# Shaping a nanobody against a Cryosericum ferredoxin domain

A phenylalanine in a loop, directly beside a cysteine, was the landmark of this site on a (2Fe-2S) ferredoxin domain-containing protein from Cryosericum. The binder was a nanobody (VHH). All structures and binding changes described here were computed, and none was measured.

Target sequence: MKSLYICMGSACHLKSAQSILDVFRRKIQEHQLEDVVELKGSFCLGMCAEAVPVKVNDTIVHGITVENASEMFDREVMPLIRGA

Starting nanobody: QVQLQESGGGLVQAGGSLRLSCAASGNGIRIDPMGWYRQAPGKERELVAGIDSGGKAIYADSVKGRFTISRDNAKNTVYLQMNSLKPEDTAVYYCAVIVDYPGHPGVAEMYWGQGTQVTVSS

Here is the predicted structure of the unmutated complex.
């Protein structure tokens, strides 16, 4: 079971983080990953940036926005979930 | 629905101490993590300290060594002990929690307290 964290505590990105969480929840359901990965919110100490930090266990994925969340899940996040 | 009850703010002289408390309640929820943010006039809201259900704490660099976060999991209550307070610590302090609902994966929500004023006079 891997943990997928979405930083929800950035003041600049509160709405974006929730939207990205919703996209990732749907992706997890579509790919039937409920037994493989647990989706969680987190606090982060990062400065406000253009994109929302996301982490799969200890690996950070940068550059995720509401607009690219679906593509970034398929391209960047899914390989970390499945790649052991 | 989640309710947050904050207490402990106020006016204190520089070098003094305050202890903030925030109790979270709600039916059918898991609360993890819990923490404190603050916002001074003209500044963005920033994370002060956070603590997960296992007791792992993180702190902003500006408060390390002076502030201590703790939680009581049985009461779903988070505490912030603020020592050696400085005028630059003056802000509205907000309790923040992330909750999810067992059996409904991916339904995580962030909740904020009403905020409590902390004023540190020089």

Numbering runs sequentially along each chain, without an antibody scheme. Initially, the nanobody's Pro33, Tyr37, Leu47, Ile58, Ala96, Ile98 and Met110 surrounded that target phenylalanine, Phe43. Each round made substitutions in the parent sequence, meaning the best nanobody so far, and was compared with it.

## Round 1: Pro33Phe/Met34Trp/Gly35Phe/Glu109Leu

In CDR1, Pro33 packed against target Phe43, while Met34 and Gly35 grazed it. Glu109 in CDR3 had no stable contact. Together, the substitutions were predicted to impair binding severely and were discarded. No reliable pose emerged. The added aromatic rings may have crowded Phe43, though no single substitution could be blamed.

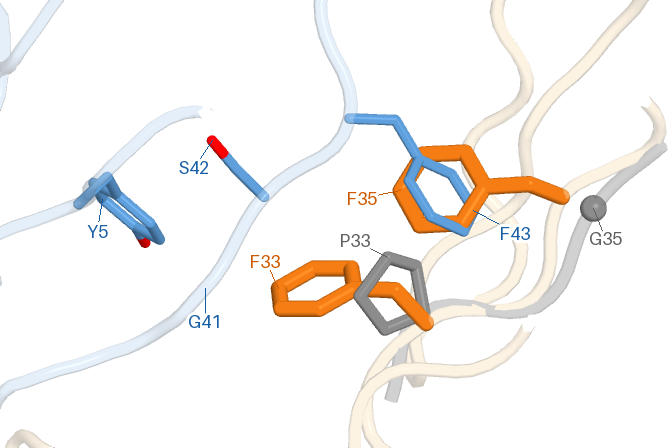
Pro33Phe/Gly35Phe laid onto the parent pose near target Tyr5, Gly41, Ser42 and Phe43, with old side chains gray, new ones orange and target residues blue. These views use one predicted model apiece and draw its polar contacts as dashes; a bond that most other predictions lack is treated as absent in the text.

## Round 2: Ala96His/Glu109Gln

Both positions lay in CDR3, where Ala96 touched target Phe43 and Glu109 lacked a steady partner. Computed binding went down sharply, and the parent sequence stayed. The variant could not be placed with confidence. A polar ring may have fitted poorly where a methyl group had met Phe43, but Gln109 could also have contributed.

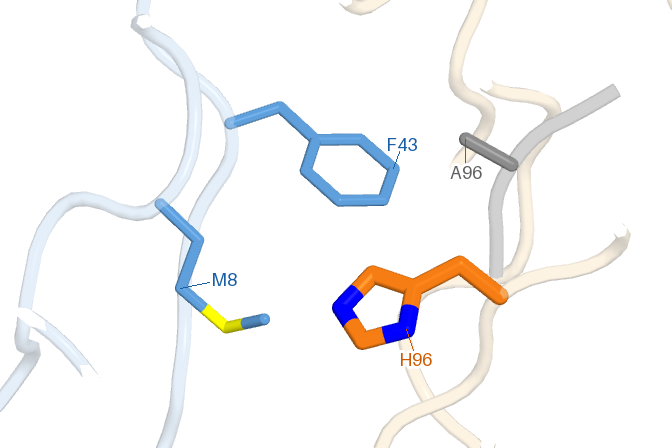
Ala96His beside target Met8 and Phe43.

## Round 3: His104Glu

His104 in CDR3 made no lasting contact with the target. The variant scored about level with the parent sequence and was not kept. Glutamate found no partner either, which probably explained why the added charge mattered little.

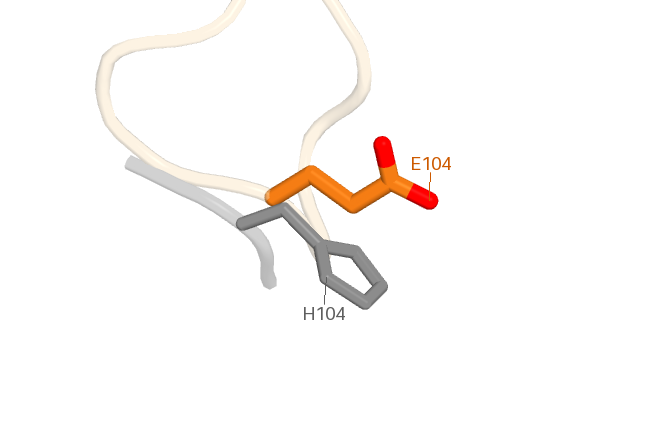
His104Glu, with no target residue close enough to draw.

## Round 4: Ile98His/Gly106Asp

Within CDR3, Ile98 rested on target Met8, Gly41, Ser42 and Phe43, and Gly106 brushed Leu21, Arg25 and Leu39. The modelled interaction got weaker, so both substitutions were dropped. The pose became uncertain. Each put a polar group near hydrophobic target side chains, and either might have been costly.

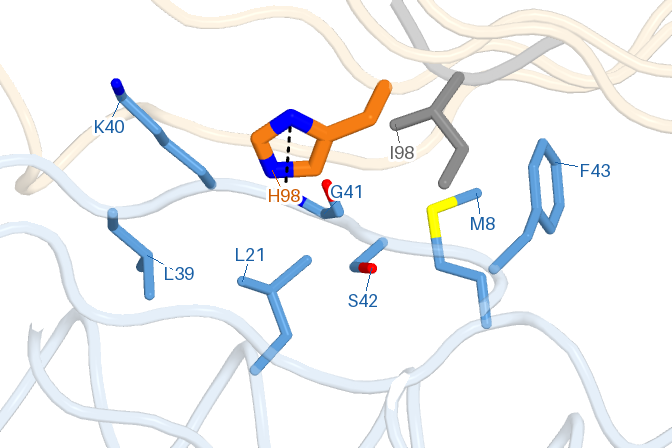
Ile98His among target Met8, Leu21 and the stretch from Leu39 to Phe43.

## Round 5: Val107Arg/Ala108Val

Val107 in CDR3 lightly touched target Arg25, and its neighbor Ala108 only skimmed Met8, Gln18, Leu21 and Gly41. The pair was predicted to improve binding greatly and entered the parent sequence. Val108 packed against Met8, Leu21, Leu39 and Lys40, while Arg107 made no steady contact. Valine plausibly filled a hydrophobic space between helix and strand that alanine had left open, although the substitutions were not tested separately.

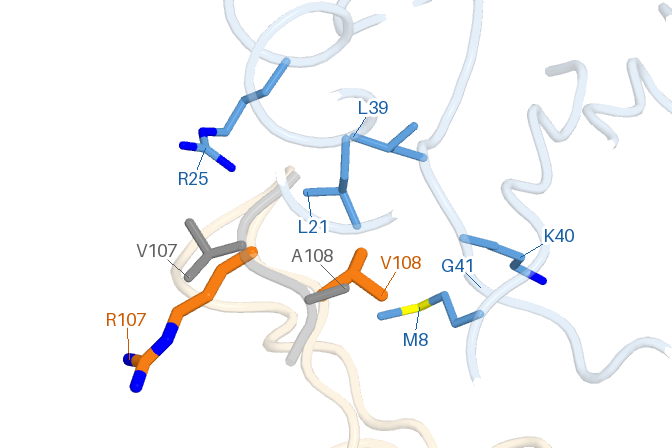
Val107Arg/Ala108Val near target Met8, Leu21, Arg25, Leu39 and Lys40.

## Round 6: Tyr59His

Tyr59 in CDR2 sat at the rim, just reaching target Leu45. Computed binding was essentially unchanged, and tyrosine was retained. Histidine made the same glancing contact, suggesting that little depended on this ring.

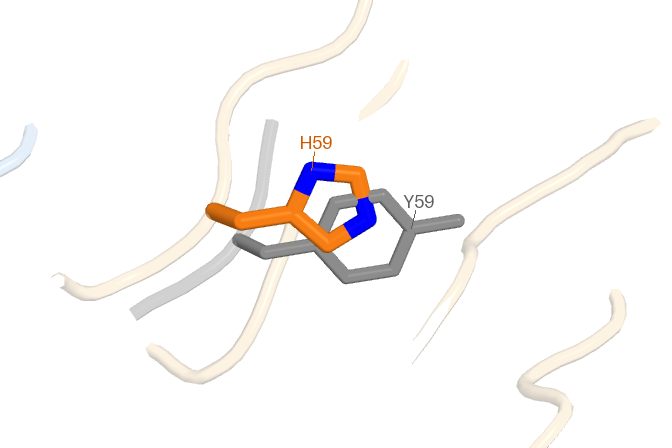
Tyr59His, with no target residue near enough to appear.

## Round 7: Met34Trp/Tyr59Ser/Ala96Met/Gly106Gln

These substitutions spanned all three CDRs. Met34 grazed target Phe43 and Ala96 packed on it, Tyr59 brushed Leu45, and Gly106 skimmed Leu21, Arg25 and Leu39. The combination was predicted to destabilize the complex and was set aside.

Gln106 packed against Ile28 and Leu39 and hydrogen-bonded to Arg25 and the Val37 backbone, and nanobody Asp100 gained a salt bridge to Lys40. However, Ser59 lost touch with the target, and the nanobody's Tyr37 and Ile98 stopped packing on Phe43. Trp34 and Met96 still met that ring, so their bulk may have displaced its other partners.

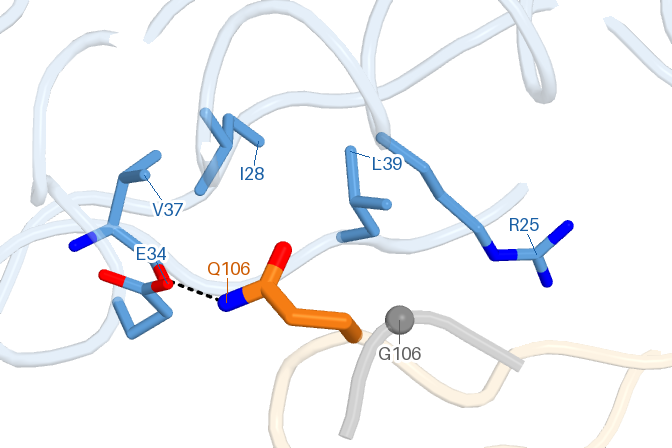
Gly106Gln beside target Arg25, Ile28, Glu34, Val37 and Leu39.

## Round 8: Pro105Trp

Pro105 in CDR3 had no consistent target contact. With tryptophan there, computed binding went up, and the substitution was carried forward. Trp105 lay against Arg25, Ile28 and Gln29 of the target helix, along with Glu34 and Leu39. Its broad indole ring probably covered hydrophobic side chains, and the carbon-rich stems of polar ones, that proline could not reach.

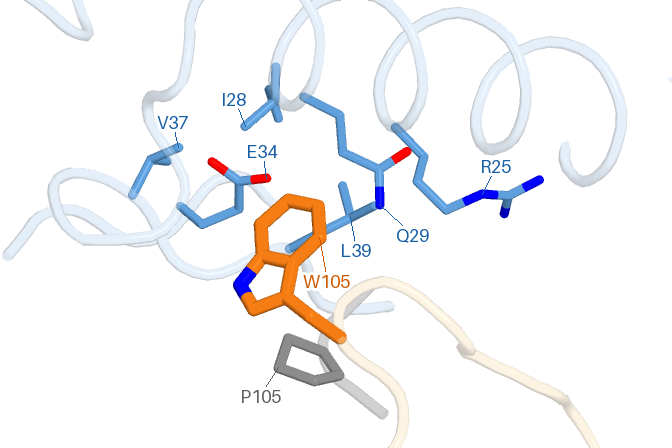
Pro105Trp against target Arg25, Ile28, Gln29, Glu34 and Leu39.

## Round 9: Pro33Tyr

Pro33 in CDR1 packed against target Phe43. The variant scored below the parent sequence, so proline stayed. Tyr33 touched more of the target, reaching Tyr5, Gly41 and Ser42 as well as Phe43, and the contacts alone did not explain the decline. Proline's compact shape or backbone rigidity may have mattered more.

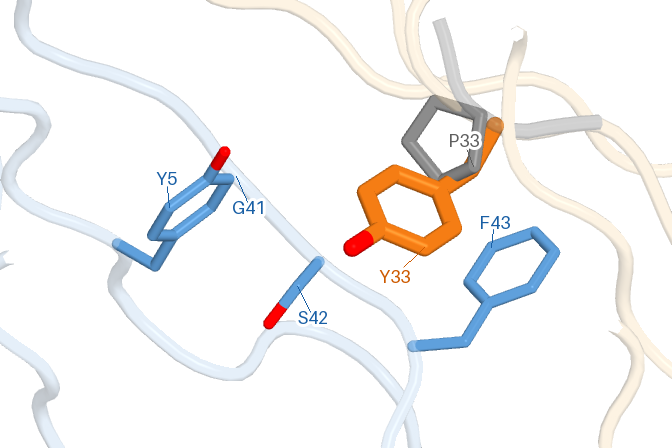
Pro33Tyr near target Tyr5, Gly41, Ser42 and Phe43.

## Round 10: Gly50Arg/Val108Thr

Gly50 in CDR2 made only faint contact with target Phe43, while Val108 in CDR3 packed on Met8, Leu21, Leu39 and Lys40. The modelled interaction got much weaker, and the pair was rejected.

Arg50 packed on Phe43 and hydrogen-bonded to its backbone and to Ser42. Thr108 gained a hydrogen bond to Arg25 but lost Leu39 and Lys40, and nanobody Trp105 slipped off Arg25 and Ile28. A hydroxyl in a hydrophobic space may have unsettled CDR3, though Arg50 could not be excluded as a cause.

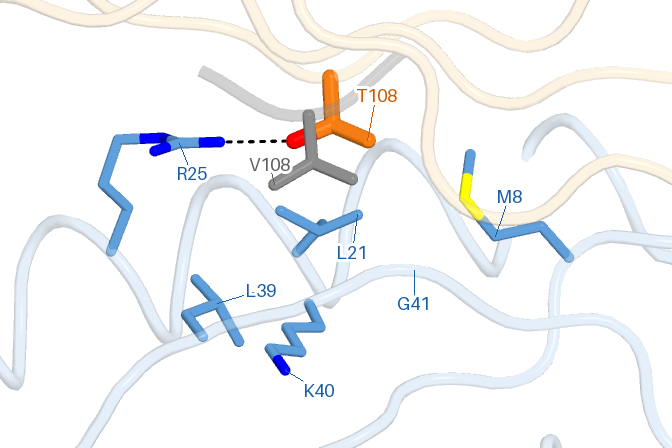
Val108Thr among target Met8, Leu21, Arg25, Leu39 and Lys40.

## Round 11: Pro33Tyr/Gly50Tyr

Pro33 in CDR1 rested on target Phe43, and Gly50 in CDR2 grazed it. The two tyrosines were predicted to impair binding and were not adopted. Both packed on Phe43, and Tyr33 also met Ser42, but nanobody Val108 lost Leu39. Since Pro33Tyr had been unfavorable alone, it may have accounted for the decline.

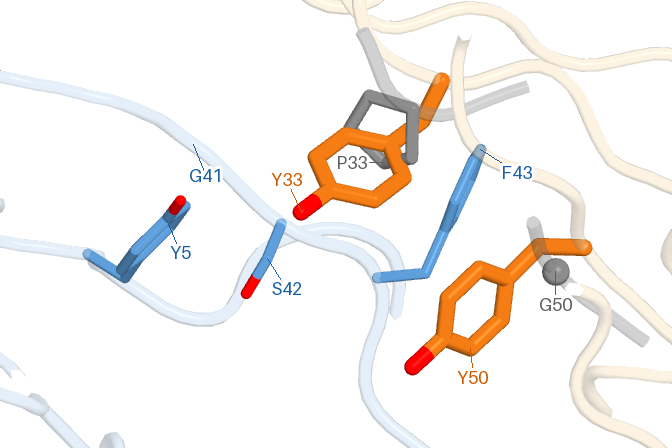
Pro33Tyr/Gly50Tyr around target Tyr5, Gly41, Ser42 and Phe43.

## Round 12: Gly50Arg/Gly103Ala/His104Glu/Met110Ser

Gly50 in CDR2 skimmed target Phe43. In CDR3, Gly103 and His104 had no steady partners, whereas Met110 packed on Met8, Gly9 and Phe43. The set was predicted to stabilize the complex, and this variant became the parent sequence.

Arg50 again packed on Phe43 and hydrogen-bonded to Ser42 and the Phe43 backbone. Ala103 stayed clear of the target, Glu104 brushed Arg25, and Ser110 only grazed Met8 and Gln18. The backbones of nanobody Trp105 and Val108 gained hydrogen bonds to Arg25 and Gln18, respectively, although Val108 left Leu39 and Lys40. Arg50 and a resettled CDR3 were both plausible contributors. Arginine's presence in this variant also pointed toward Thr108 as the liability in round 10.

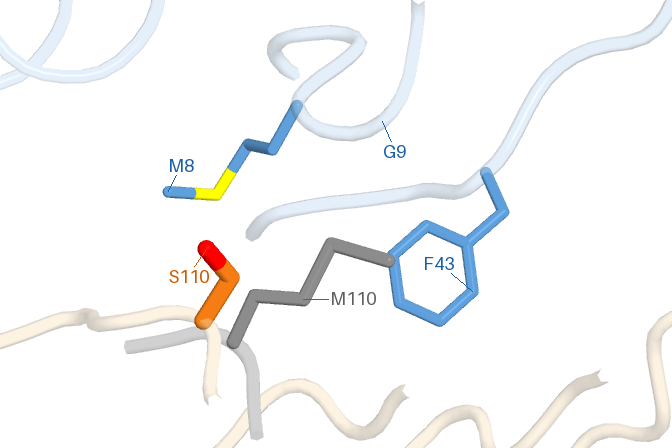
Met110Ser beside target Met8, Gly9 and Phe43.

## Round 13: Asp32Asn

Asp32 in CDR1 lightly touched target Gly41. Predicted binding held steady, and the parent sequence was left alone. Asparagine kept the same marginal contact, so the negative charge apparently contributed little.

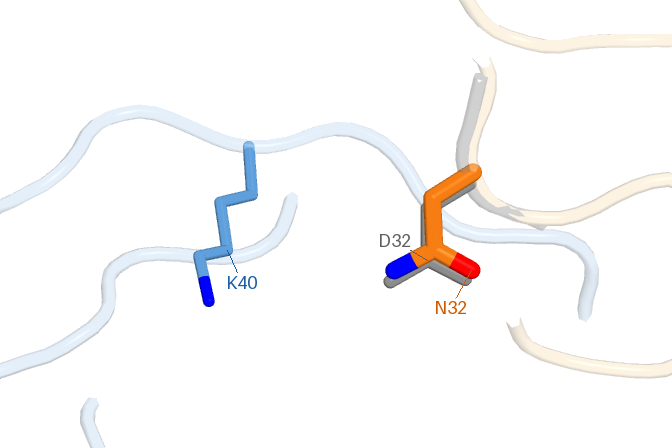
Asp32Asn near target Lys40.

## Round 14: Arg107Tyr

Arg107 in CDR3 by now brushed target Arg25. Computed binding went down, and arginine remained. Tyrosine touched Arg25 just as lightly, but the backbone hydrogen bond from nanobody Trp105 to Arg25 disappeared. Position 107 may therefore have acted indirectly, through the shape of the loop.

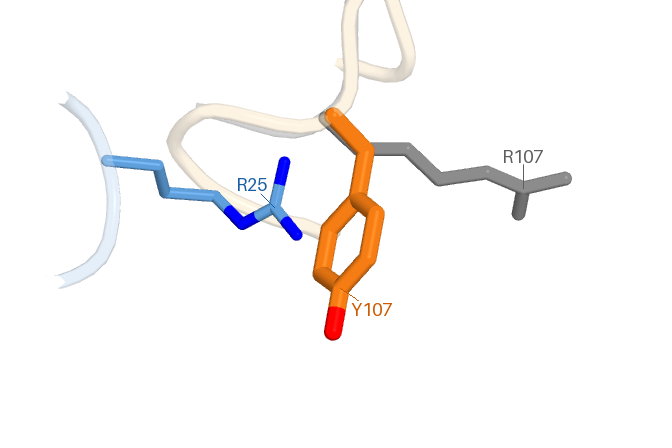
Arg107Tyr next to target Arg25.

## Round 15: Tyr59Trp

Tyr59 in CDR2 still just reached target Leu45. The variant scored on a par with the parent sequence and was not taken up. Tryptophan added no packing, as suited a peripheral position. Nanobody Gly106 lost its backbone hydrogen bond to Arg25 without evident cost.

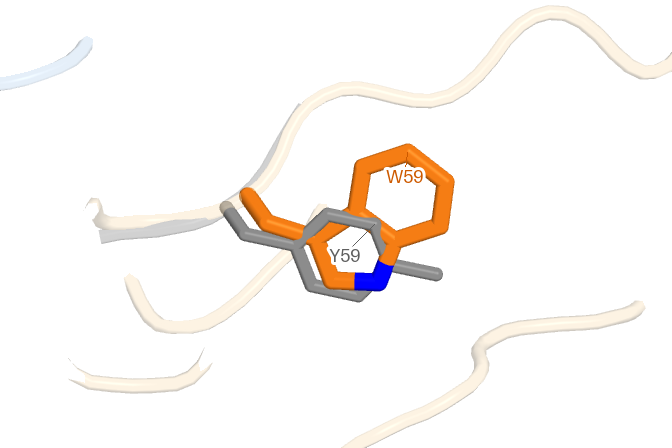
Tyr59Trp, with no target residue within drawing distance.

## Round 16: Trp105Pro/Arg107Ala

In CDR3, Trp105 packed on target Arg25, Ile28, Gln29, Glu34 and Leu39 and hydrogen-bonded to Arg25 and the Glu34 backbone, while Arg107 grazed Arg25. The pair was predicted to destabilize the complex markedly and was discarded. Pro105 kept only the backbone hydrogen bond to Arg25, and Ala107 grazed the same residue. Losing the indole was the likeliest cause, in line with round 8, though Ala107 may have added to it.

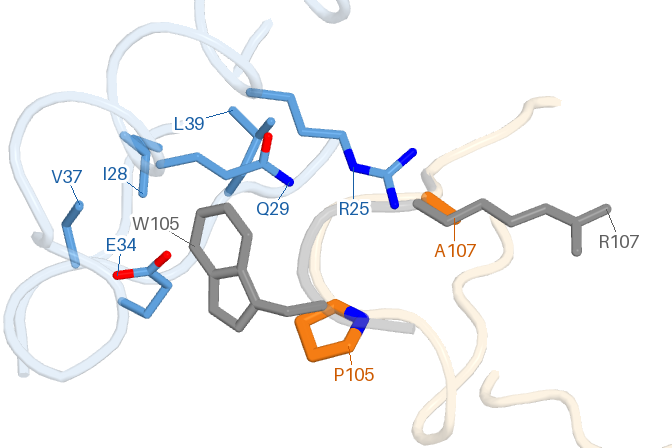
Trp105Pro/Arg107Ala near target Arg25, Ile28, Gln29, Glu34 and Leu39.

## The resulting nanobody

The best design was the round 12 variant, carrying Gly50Arg/Gly103Ala/His104Glu/Pro105Trp/Val107Arg/Ala108Val/Met110Ser. It scored far above the starting nanobody and had a confidently predicted interface.

Final nanobody: QVQLQESGGGLVQAGGSLRLSCAASGNGIRIDPMGWYRQAPGKERELVARIDSGGKAIYADSVKGRFTISRDNAKNTVYLQMNSLKPEDTAVYYCAVIVDYPAEWGRVESYWGQGTQVTVSS

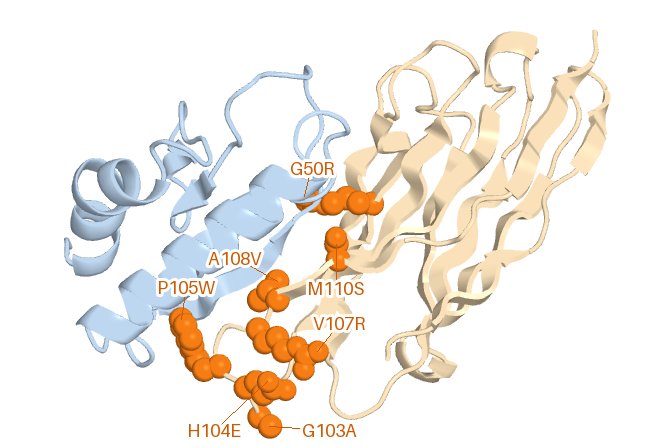
The whole final complex, with the target pale blue, the nanobody pale orange and side chains that differ from the start as orange spheres.

## What this target wanted from a binder

The predictions favored enclosing target Phe43 with the nanobody's compact, nonpolar Pro33, Ala96 and Ile98, supported by framework Tyr37 and Leu47. Arg50 added hydrogen bonds at the edge of this pocket, though its benefit was never isolated.

Along the target helix, they favored a large aromatic side chain at nanobody position 105, covering Arg25, Ile28, Gln29 and nearby Leu39, and a small, branched hydrophobic one at 108 against Leu21. Backbone hydrogen bonds from CDR3 to Gln18 and Arg25 accompanied this packing, and arginine was preferred to tyrosine at 107. Nanobody positions 32, 59 and 104 tolerated the single substitutions tried.

The predictions argued against aromatic rings at position 33 and against variants with bulkier residues at 96 or polar ones at 98 and 108, although the latter were tested only in combinations. Extra contacts did not reliably raise computed binding, particularly when existing packing on Phe43 or the helix was lost.